# Mutations in a minibinder modelled against a SnoaL-like protein

The starting design was a 75-residue minibinder set against a SnoaL-like domain-containing protein from Alphaproteobacteria, with its last strand and C-terminal tail lying along the target. All structures and outcomes here were computed, not measured, and real binding may differ.

Target sequence: MNTEDESAINRVVNLYGFAVDTQGWELFDQIFTEDVDADYSETSHWRDLATLKSDFAGYHDPFDGTQHTMMNHLVHVDSDKANALTYATWRLIRRGLAGGDFWEGTGWYDDVLVRTAKGWRISSRVCRIIWWGGNPLVNETVPGVKFQLPVNALREERLAGRVRYFDAISQ

Starting design: MKVKVKGKVEDPKAKKVLENLVKYLEGKGYYIVPFEDEENTYFHIYKNEIDEDDSPAIAVRVDKEGNAYQLKHPF

The two are predicted to dock like this:
Amino acid sequence: MNTEDESAINRVVNLYGFAVDTQGWELFDQIFTEDVDADYSETSHWRDLATLKSDFAGYHDPFDGTQHTMMNHLVHVDSDKANALTYATWRLIRRGLAGGDFWEGTGWYDDVLVRTAKGWRISSRVCRIIWWGGNPLVNETVPGVKFQLPVNALREERLAGRVRYFDAISQ
Amino acid sequence: MKVKVKGKVEDPKAKKVLENLVKYLEGKGYYIVPFEDEENTYFHIYKNEIDEDDSPAIAVRVDKEGNAYQLKHPF
Repeated sequence: MNTEDESAINRVVNLYGFAVDTQGWELFDQIFTEDVDADYSETSHWRDLATLKSDFAGYHDPFDGTQHTMMNHLVHVDSDKANALTYATWRLIRRGLAGGDFWEGTGWYDDVLVRTAKGWRISSRVCRIIWWGGNPLVNETVPGVKFQLPVNALREERLAGRVRYFDAISQ
Repeated sequence: MKVKVKGKVEDPKAKKVLENLVKYLEGKGYYIVPFEDEENTYFHIYKNEIDEDDSPAIAVRVDKEGNAYQLKHPF
């Protein structure tokens, strides 16, 4: 049991949520490696931290508020590498819209972490949406551009071998 | 800072979407790269002059009916 490493990794994962919600993009230096591979979808895939920060800042700028809730933390440490599986809920707020102020989604993060000289960092992330609801206009921050996202079932992704955490705990 | 568009847009309905994007991004210094396939026109939108290996900050797909869809959502 590697309790200190698990606690440190959970802090990194939790810090991500607060970093986004406070728009503290400099905190991503404490969360991700510089060459992070972040796969959120076919069209949302980053391969370096500088671009990830810039895109996240631009996407989140128009919101009046956000709340990322990171939960159900599972961590498996193997020496200088680790796998983490985290549920998340994403609440996005834009006030004054027809149809309501709130959009809510939930999904998971399937993270690979590496131990660096400065602590644990996420080197590879897969993020997938399970469901979302509320007012889609909250996400339609570019005028005339609709919001359309694929959704995923965790059960199906695991059966297909696409949730790396489960592979890590099998051996 | 002016929005720069690097290429041509042939589809009239995609041109209208492009005009709206340029207006929306005005003053922010964005860089828009259009490209198309047989069914869609795409706009990849960058904050700086691009490195072709970089992901765009905003990605928009416009179908032949003129419907525009956001393709990036960093959660």

The binder's last strand paired with the backbone of target Lys146 through Ala68 and Gln70, while its Tyr24 and Val60 rested on the adjoining target loop. In the binder's tail, Lys72 formed a salt bridge with target Asp55, and Pro74 and Phe75 lay among largely aromatic side chains. Each mutant was made from, and compared with, the best design so far, called the incumbent.

1. Ser55 to Asp, in a binder loop, was predicted to weaken binding. Serine had hydrogen-bonded to the backbone of target His45; aspartate instead lay against that residue and formed a salt bridge with target Arg47. Binder Leu71 also lost its hydrogen bond to target Ser44. The new charge pair apparently did not repay these losses, and serine stayed.

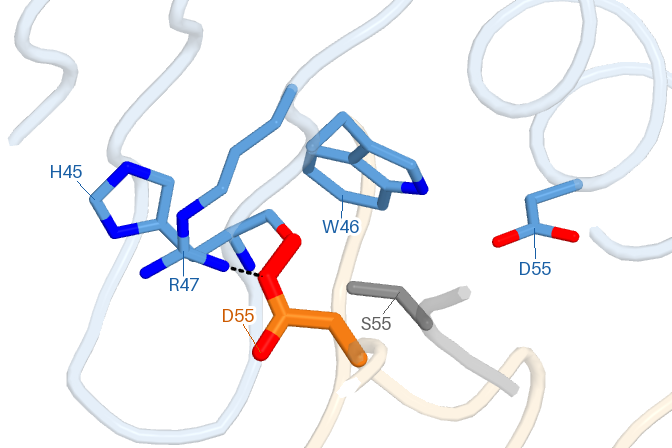
Ser55 to Asp beside target His45, Trp46 and Arg47, with the old side chain gray, the new one orange and target residues blue. Throughout, dashed lines are the polar contacts of just the one model drawn; only those that persist from model to model count as bonds in the text.

2. Ala68 to Val was expected to give a much weaker binder and was discarded. Alanine, in the last strand, had packed against target Val145 while its backbone bonded to target Lys146. The mutant could not be placed reliably, possibly because a branched side chain crowded this strand pairing.

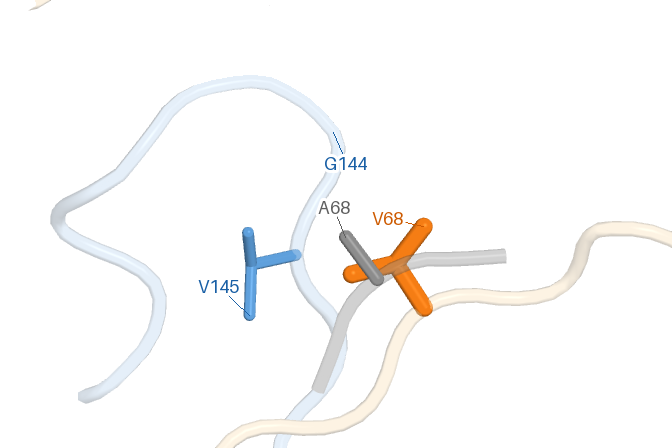
Ala68 to Val, with target Gly144 and Val145.

3. With Lys23 changed to Glu in the binder's first helix, the design was predicted to bind more tightly and became the incumbent. Neither residue made lasting contact with the target, and binder Leu71 lost its bond to target Ser44, so the contacts did not explain the gain. The charge reversal may have acted through the binder's own fold or long-range electrostatics.

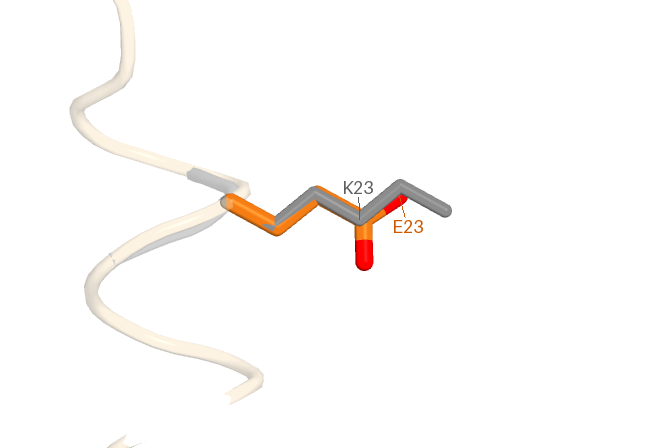
Lys23 to Glu, with the old binder overlaid on the new pose and no target residue near enough to draw.

4. Pro74 to Leu left predicted binding about the same. Like proline, leucine packed against target Trp46, Phe56 and Tyr59 and bonded through its backbone to target His60, but it also reached target Asp55. Binder Lys72 moved from target Trp46 to Thr43 and lost its salt bridge. Gains and losses may have cancelled, and the incumbent was unchanged.

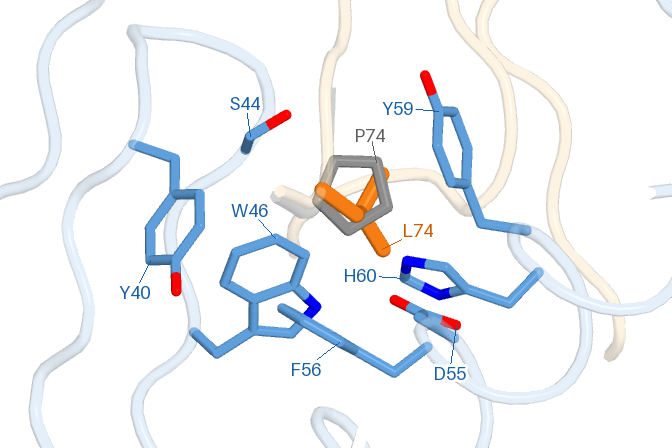
Pro74 to Leu among target Trp46, Asp55, Phe56, Tyr59 and His60.

5. Ala68 to Tyr was predicted to weaken binding greatly and was dropped. Where alanine had fitted against target Val145, tyrosine left the complex without a dependable arrangement. Together with the valine result, this suggested little spare room beside the paired backbones.

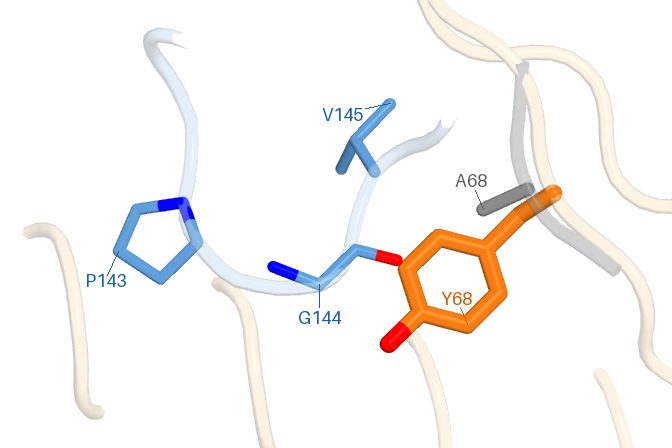
Ala68 to Tyr, with target Pro143, Gly144 and Val145.

6. Pro74 to Asn was expected to make a stronger binder and was carried forward. Asparagine kept proline's aromatic neighbours and the bond to target His60, and added a side-chain hydrogen bond to the backbone of target Asp55. Binder Pro56 gained contact with target Thr43, while binder Lys72 left target Trp46. Neither proline nor leucine has a side chain able to donate a hydrogen bond, which plausibly accounted for asparagine's advantage.

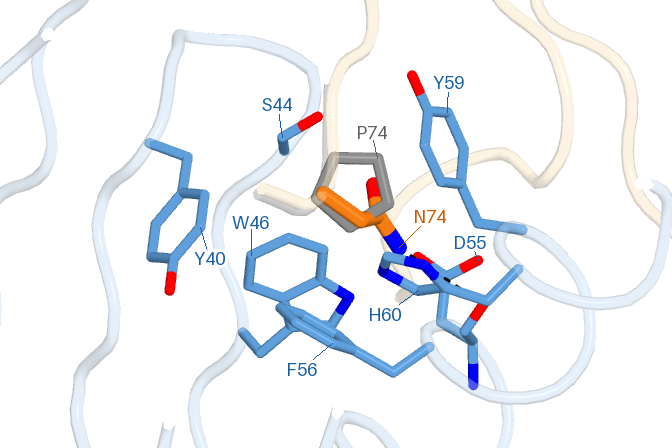
Pro74 to Asn near target Trp46, Asp55, Phe56, Tyr59 and His60.

7. A mutant combining Val60 to Leu, His73 to Phe, Asn74 to Pro and Phe75 to Ile was predicted to bind far more weakly and was not kept. Leu60 still touched target Val145. Phe73 gained aromatic neighbours but lacked histidine's hydrogen bond to the backbone of target Tyr40, and Pro74 lost the bonds to target Asp55 and His60. Ile75 no longer reached target Tyr59, Trp103, Ile129 or Phe147, all of which now met Phe73. The tail had seemingly traded polar anchoring for rearranged packing, though no single mutation could be blamed.

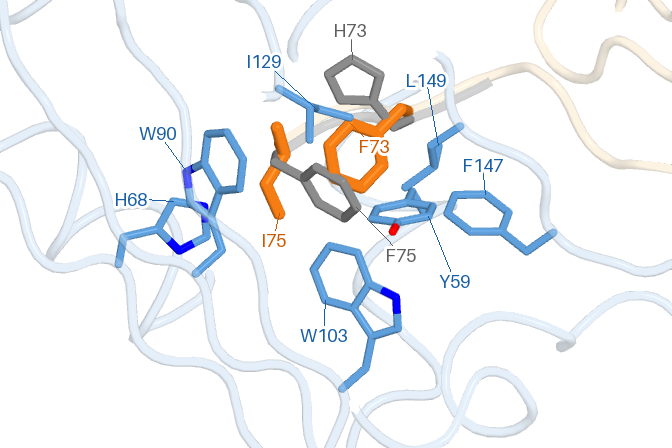
Phe75 to Ile and His73 to Phe, with target Tyr59, Trp90, Trp103, Ile129 and Phe147.

8. Glu10 to Lys made no appreciable difference to predicted binding, so glutamate remained. This binder loop position had no persistent target contact with either charge, consistent with a site outside the interface.

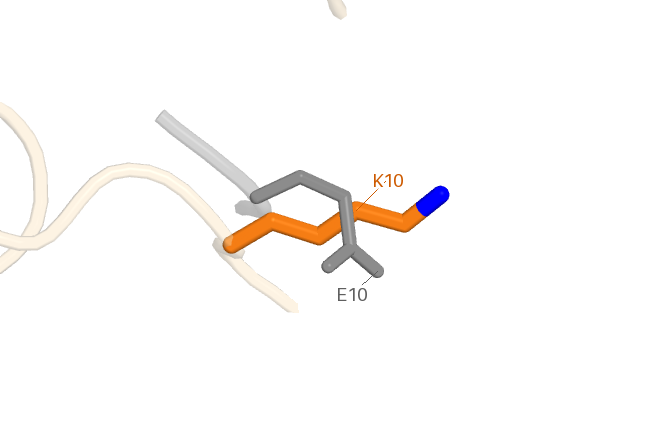
Glu10 to Lys, with no target residue close enough to be shown.

9. Together, Lys16 to Glu, Tyr24 to Phe, Glu49 to Asp and Lys72 to Phe were predicted to strengthen binding, and this mutant became the incumbent. Binder positions 16 and 49 had no regular target contact before or after. Phe24 still rested on target Val142 and Pro143, without tyrosine's hydrogen bond to the Thr141 backbone. Phe72 gave up lysine's salt bridge with target Asp55 and its bond to the Thr43 backbone, and packed against target Tyr59 instead; binder Ser55 now bonded to that Thr43 backbone. Aromatic packing may have been worth more than the charge pair, but the mutations were not tested separately.

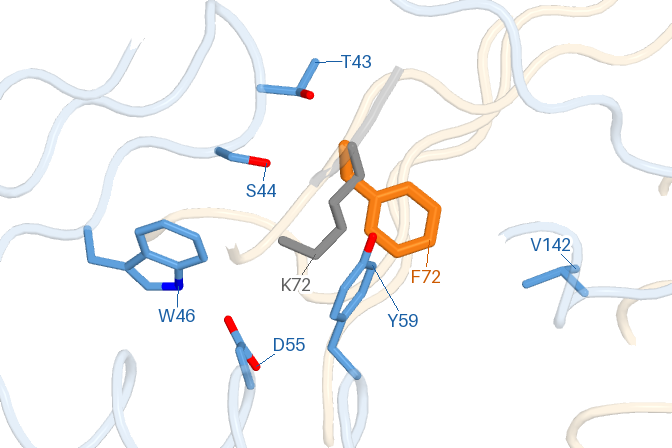
Lys72 to Phe, with target Thr43, Trp46, Asp55 and Tyr59.

10. Combining Asp54 to Glu, Ser55 to Ala, Ala68 to Phe and Phe75 to Met was expected to produce a far weaker binder, and the set was rejected. No trustworthy complex emerged. The mutations kept a negative charge at a position that had been near target Asp48, removed the hydroxyl that had bonded to target Thr43 and His45, and replaced the terminal ring with a flexible chain. Enlarging Ala68 might have sufficed, given the earlier mutants there, but its share was unresolved.

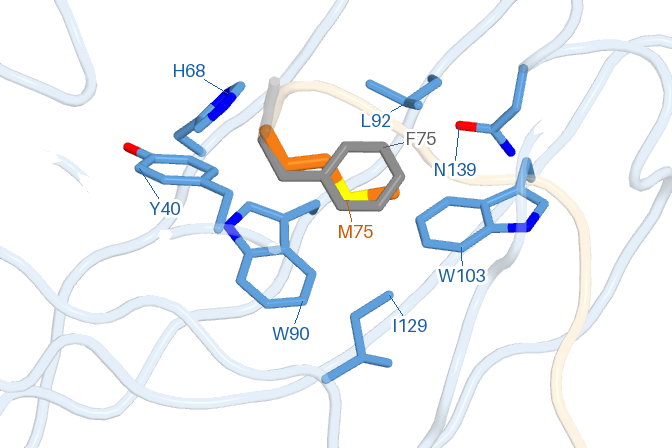
Phe75 to Met, with target Trp90, Leu92, Trp103, Ile129 and Asn139.

11. Phe75 to Ile, on its own, was predicted to bind more weakly, and phenylalanine was retained. Isoleucine preserved the backbone hydrogen bonds to target Tyr16, His68 and Tyr109 and still touched target Tyr59, Trp90 and Trp103. It lost target Leu92, Ile129, Asn139 and Phe147, and binder Ser55 lost contact with target Trp46. The smaller, branched side chain probably underfilled a pocket suited to a broad ring.

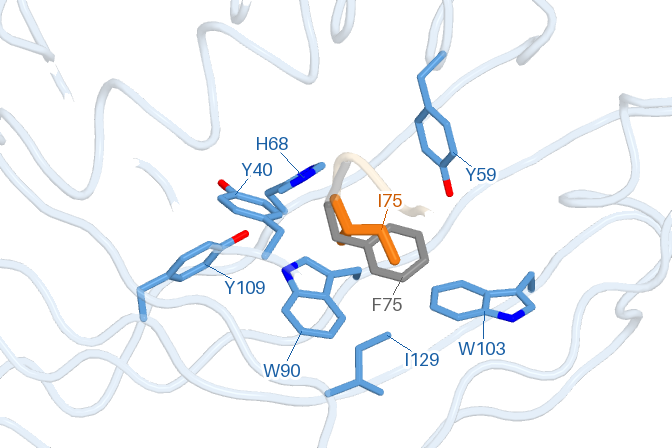
Phe75 to Ile among target Tyr59, His68, Trp90, Trp103, Tyr109 and Ile129.

12. Phe24 to Val, Ile50 to Val, Ala59 to Asp and Phe75 to Glu were jointly predicted to weaken binding sharply, and none was kept. The mutant's position on the target was uncertain. It had smaller side chains where the incumbent met target Val142, Pro143 and Thr51, and new charges where it met target Thr43 and the aromatic pocket. Burying glutamate in that pocket would probably be costly, though this was not isolated.

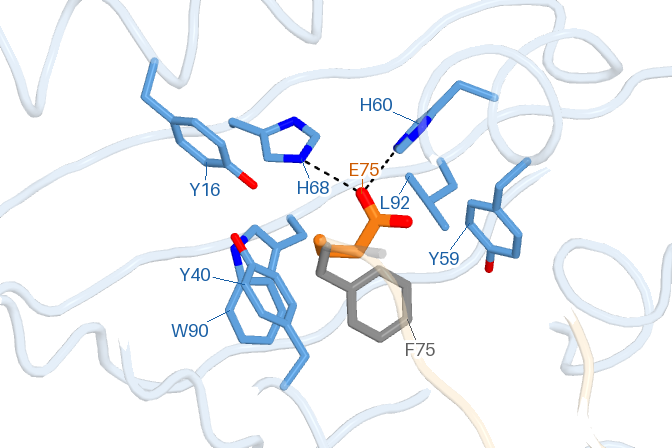
Phe75 to Glu, with target Tyr16, Tyr59, His68, Trp90 and Leu92.

13. The mutant carrying Phe24 to Lys, Asp54 to Arg, Phe72 to Tyr and Phe75 to Ala was expected to be a much weaker binder and was set aside. It had no reliable placement from which to read contacts. Arginine could in principle have relieved the repulsion from target Asp48, and tyrosine kept a ring at the position that had met target Tyr59. Any benefit was perhaps overwhelmed by losing the hydrophobic rings at binder positions 24 and 75.

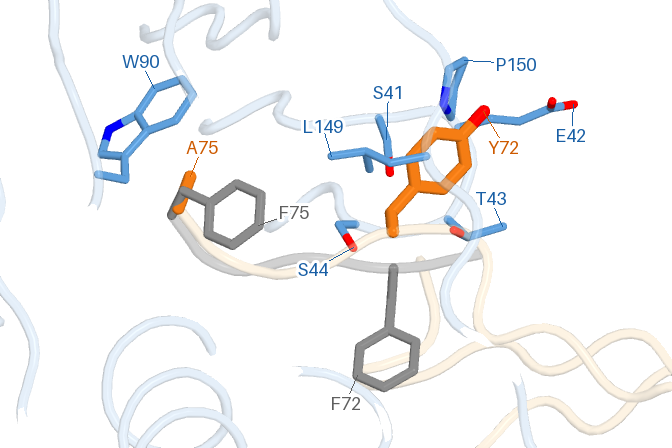
Phe75 to Ala and Phe72 to Tyr, with target Thr43, Ser44, Trp90 and Leu149.

14. Tyr69 to Ile, in the last strand, was predicted to weaken binding substantially, so tyrosine stayed. Both residues packed against target Lys146 and Gln148, leaving the size of the loss unexplained by the contacts. A flat ring may have covered those long side chains better.

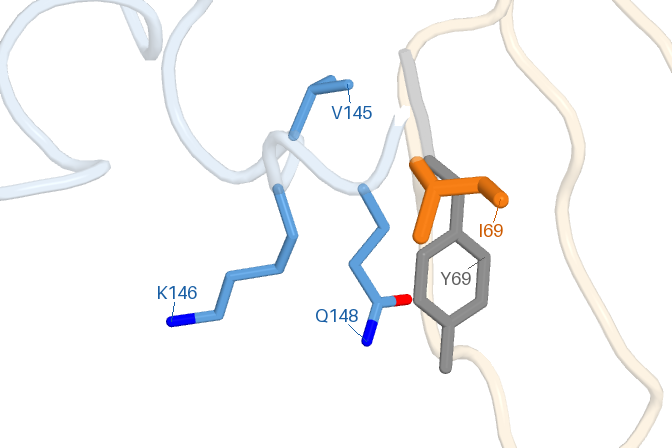
Tyr69 to Ile beside target Val145, Lys146 and Gln148.

15. With Lys47 changed to Asn in the binder's second strand, the design was predicted to bind far more weakly and was not adopted. Lysine had only grazed target Ser54, and asparagine only grazed target Ser54 and Asp55. These faint contacts explained little; the loss of positive charge near Asp55, or a less stable binder strand, may have contributed.

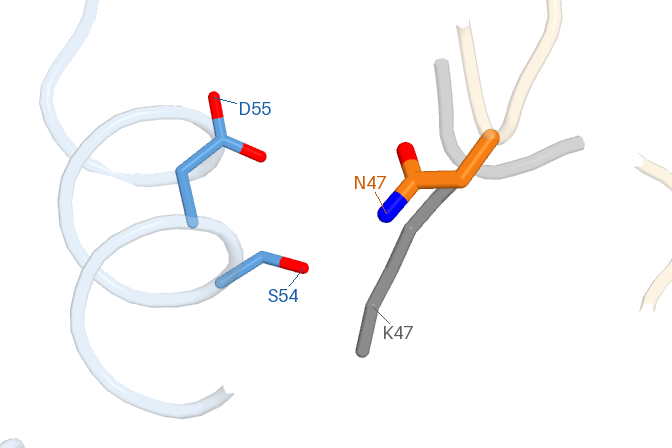
Lys47 to Asn, with target Ser54 and Asp55.

16. Gln70 to Arg was expected to yield a considerably weaker binder and was rejected. The backbone bond to target Lys146 survived, but arginine exchanged glutamine's packing on target Phe147 for contact with Tyr59 and a hydrogen bond to Thr141. Binder Leu71 stopped packing on target Thr43, while binder Phe72 gained target Ser44 and Trp46. The longer, charged side chain appeared to shift the tail unfavourably despite the new contacts.

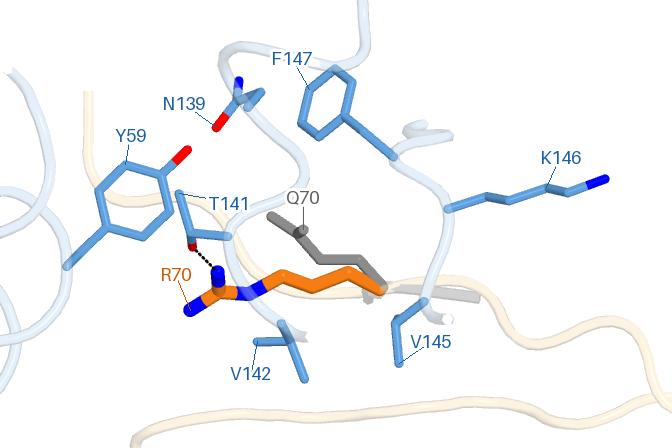
Gln70 to Arg, with target Tyr59, Thr141, Lys146 and Phe147.

17. Lys47 to Pro, Ile50 to Val, Tyr69 to Phe and Gln70 to Glu together were predicted to weaken binding greatly, and the incumbent stood. Pro47 and Val50 lost touch with target Ser54 and Thr51, respectively, whereas Phe69 kept tyrosine's partners. Glu70, like arginine, kept the backbone bond but lost target Phe147. Binder Pro56 and Leu71 stopped packing on target Thr43, and Leu71 lost a bond to target Ser41; binder Phe72 and Phe75 gained some contacts. A similar tail shift, or proline disrupting a strand, could have been responsible, but the effects were inseparable.

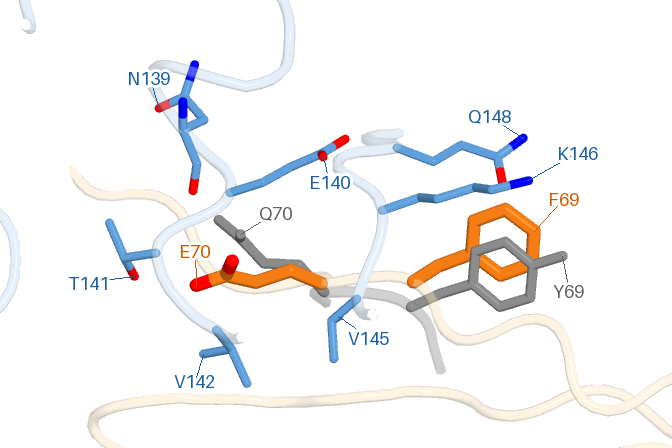
Gln70 to Glu and Tyr69 to Phe, with target Thr141, Val145, Lys146 and Gln148.

The best design overall was mutant 9, which carried Lys16 to Glu, Lys23 to Glu, Tyr24 to Phe, Glu49 to Asp, Lys72 to Phe and Pro74 to Asn. It was predicted to bind far more tightly than the starting design, and its interface was modelled with confidence.

Final design: MKVKVKGKVEDPKAKEVLENLVEFLEGKGYYIVPFEDEENTYFHIYKNDIDEDDSPAIAVRVDKEGNAYQLFHNF

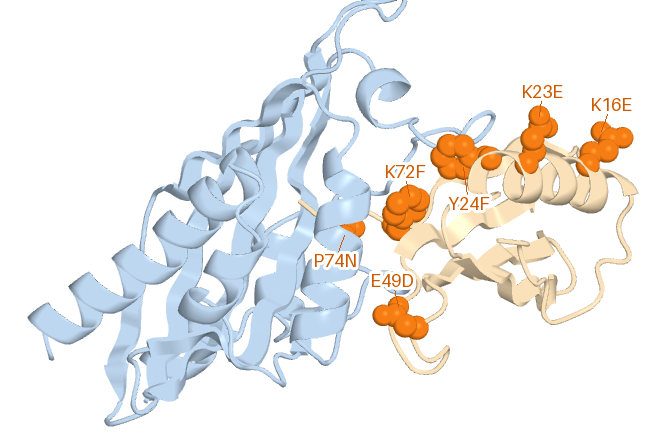
The whole final complex, with the target pale blue, the binder pale orange and side chains that differ from the start as orange spheres.

Against this target, the predictions favored a paired strand leading into a tail anchored among aromatic residues. The strand did best with a small Ala68 against target Val145, an aromatic Tyr69 over target Lys146 and Gln148, and a neutral Gln70 against target Phe147. In the tail, they favored Asn74, able to bond to the target Asp55 backbone, and a large ring at position 75 to fill the pocket around target Trp90 and Trp103. Binder Ser55 and Lys47 were worth keeping, as was Glu23 despite its lack of contacts; Phe24, Phe72 and His73 were supported only by combined mutants. The predictions argued against bulk at binder position 68, charge at 70, aspartate at 55 and smaller side chains at 69 or 75, and against assuming that an added salt bridge or hydrogen bond would repay the contacts it displaced.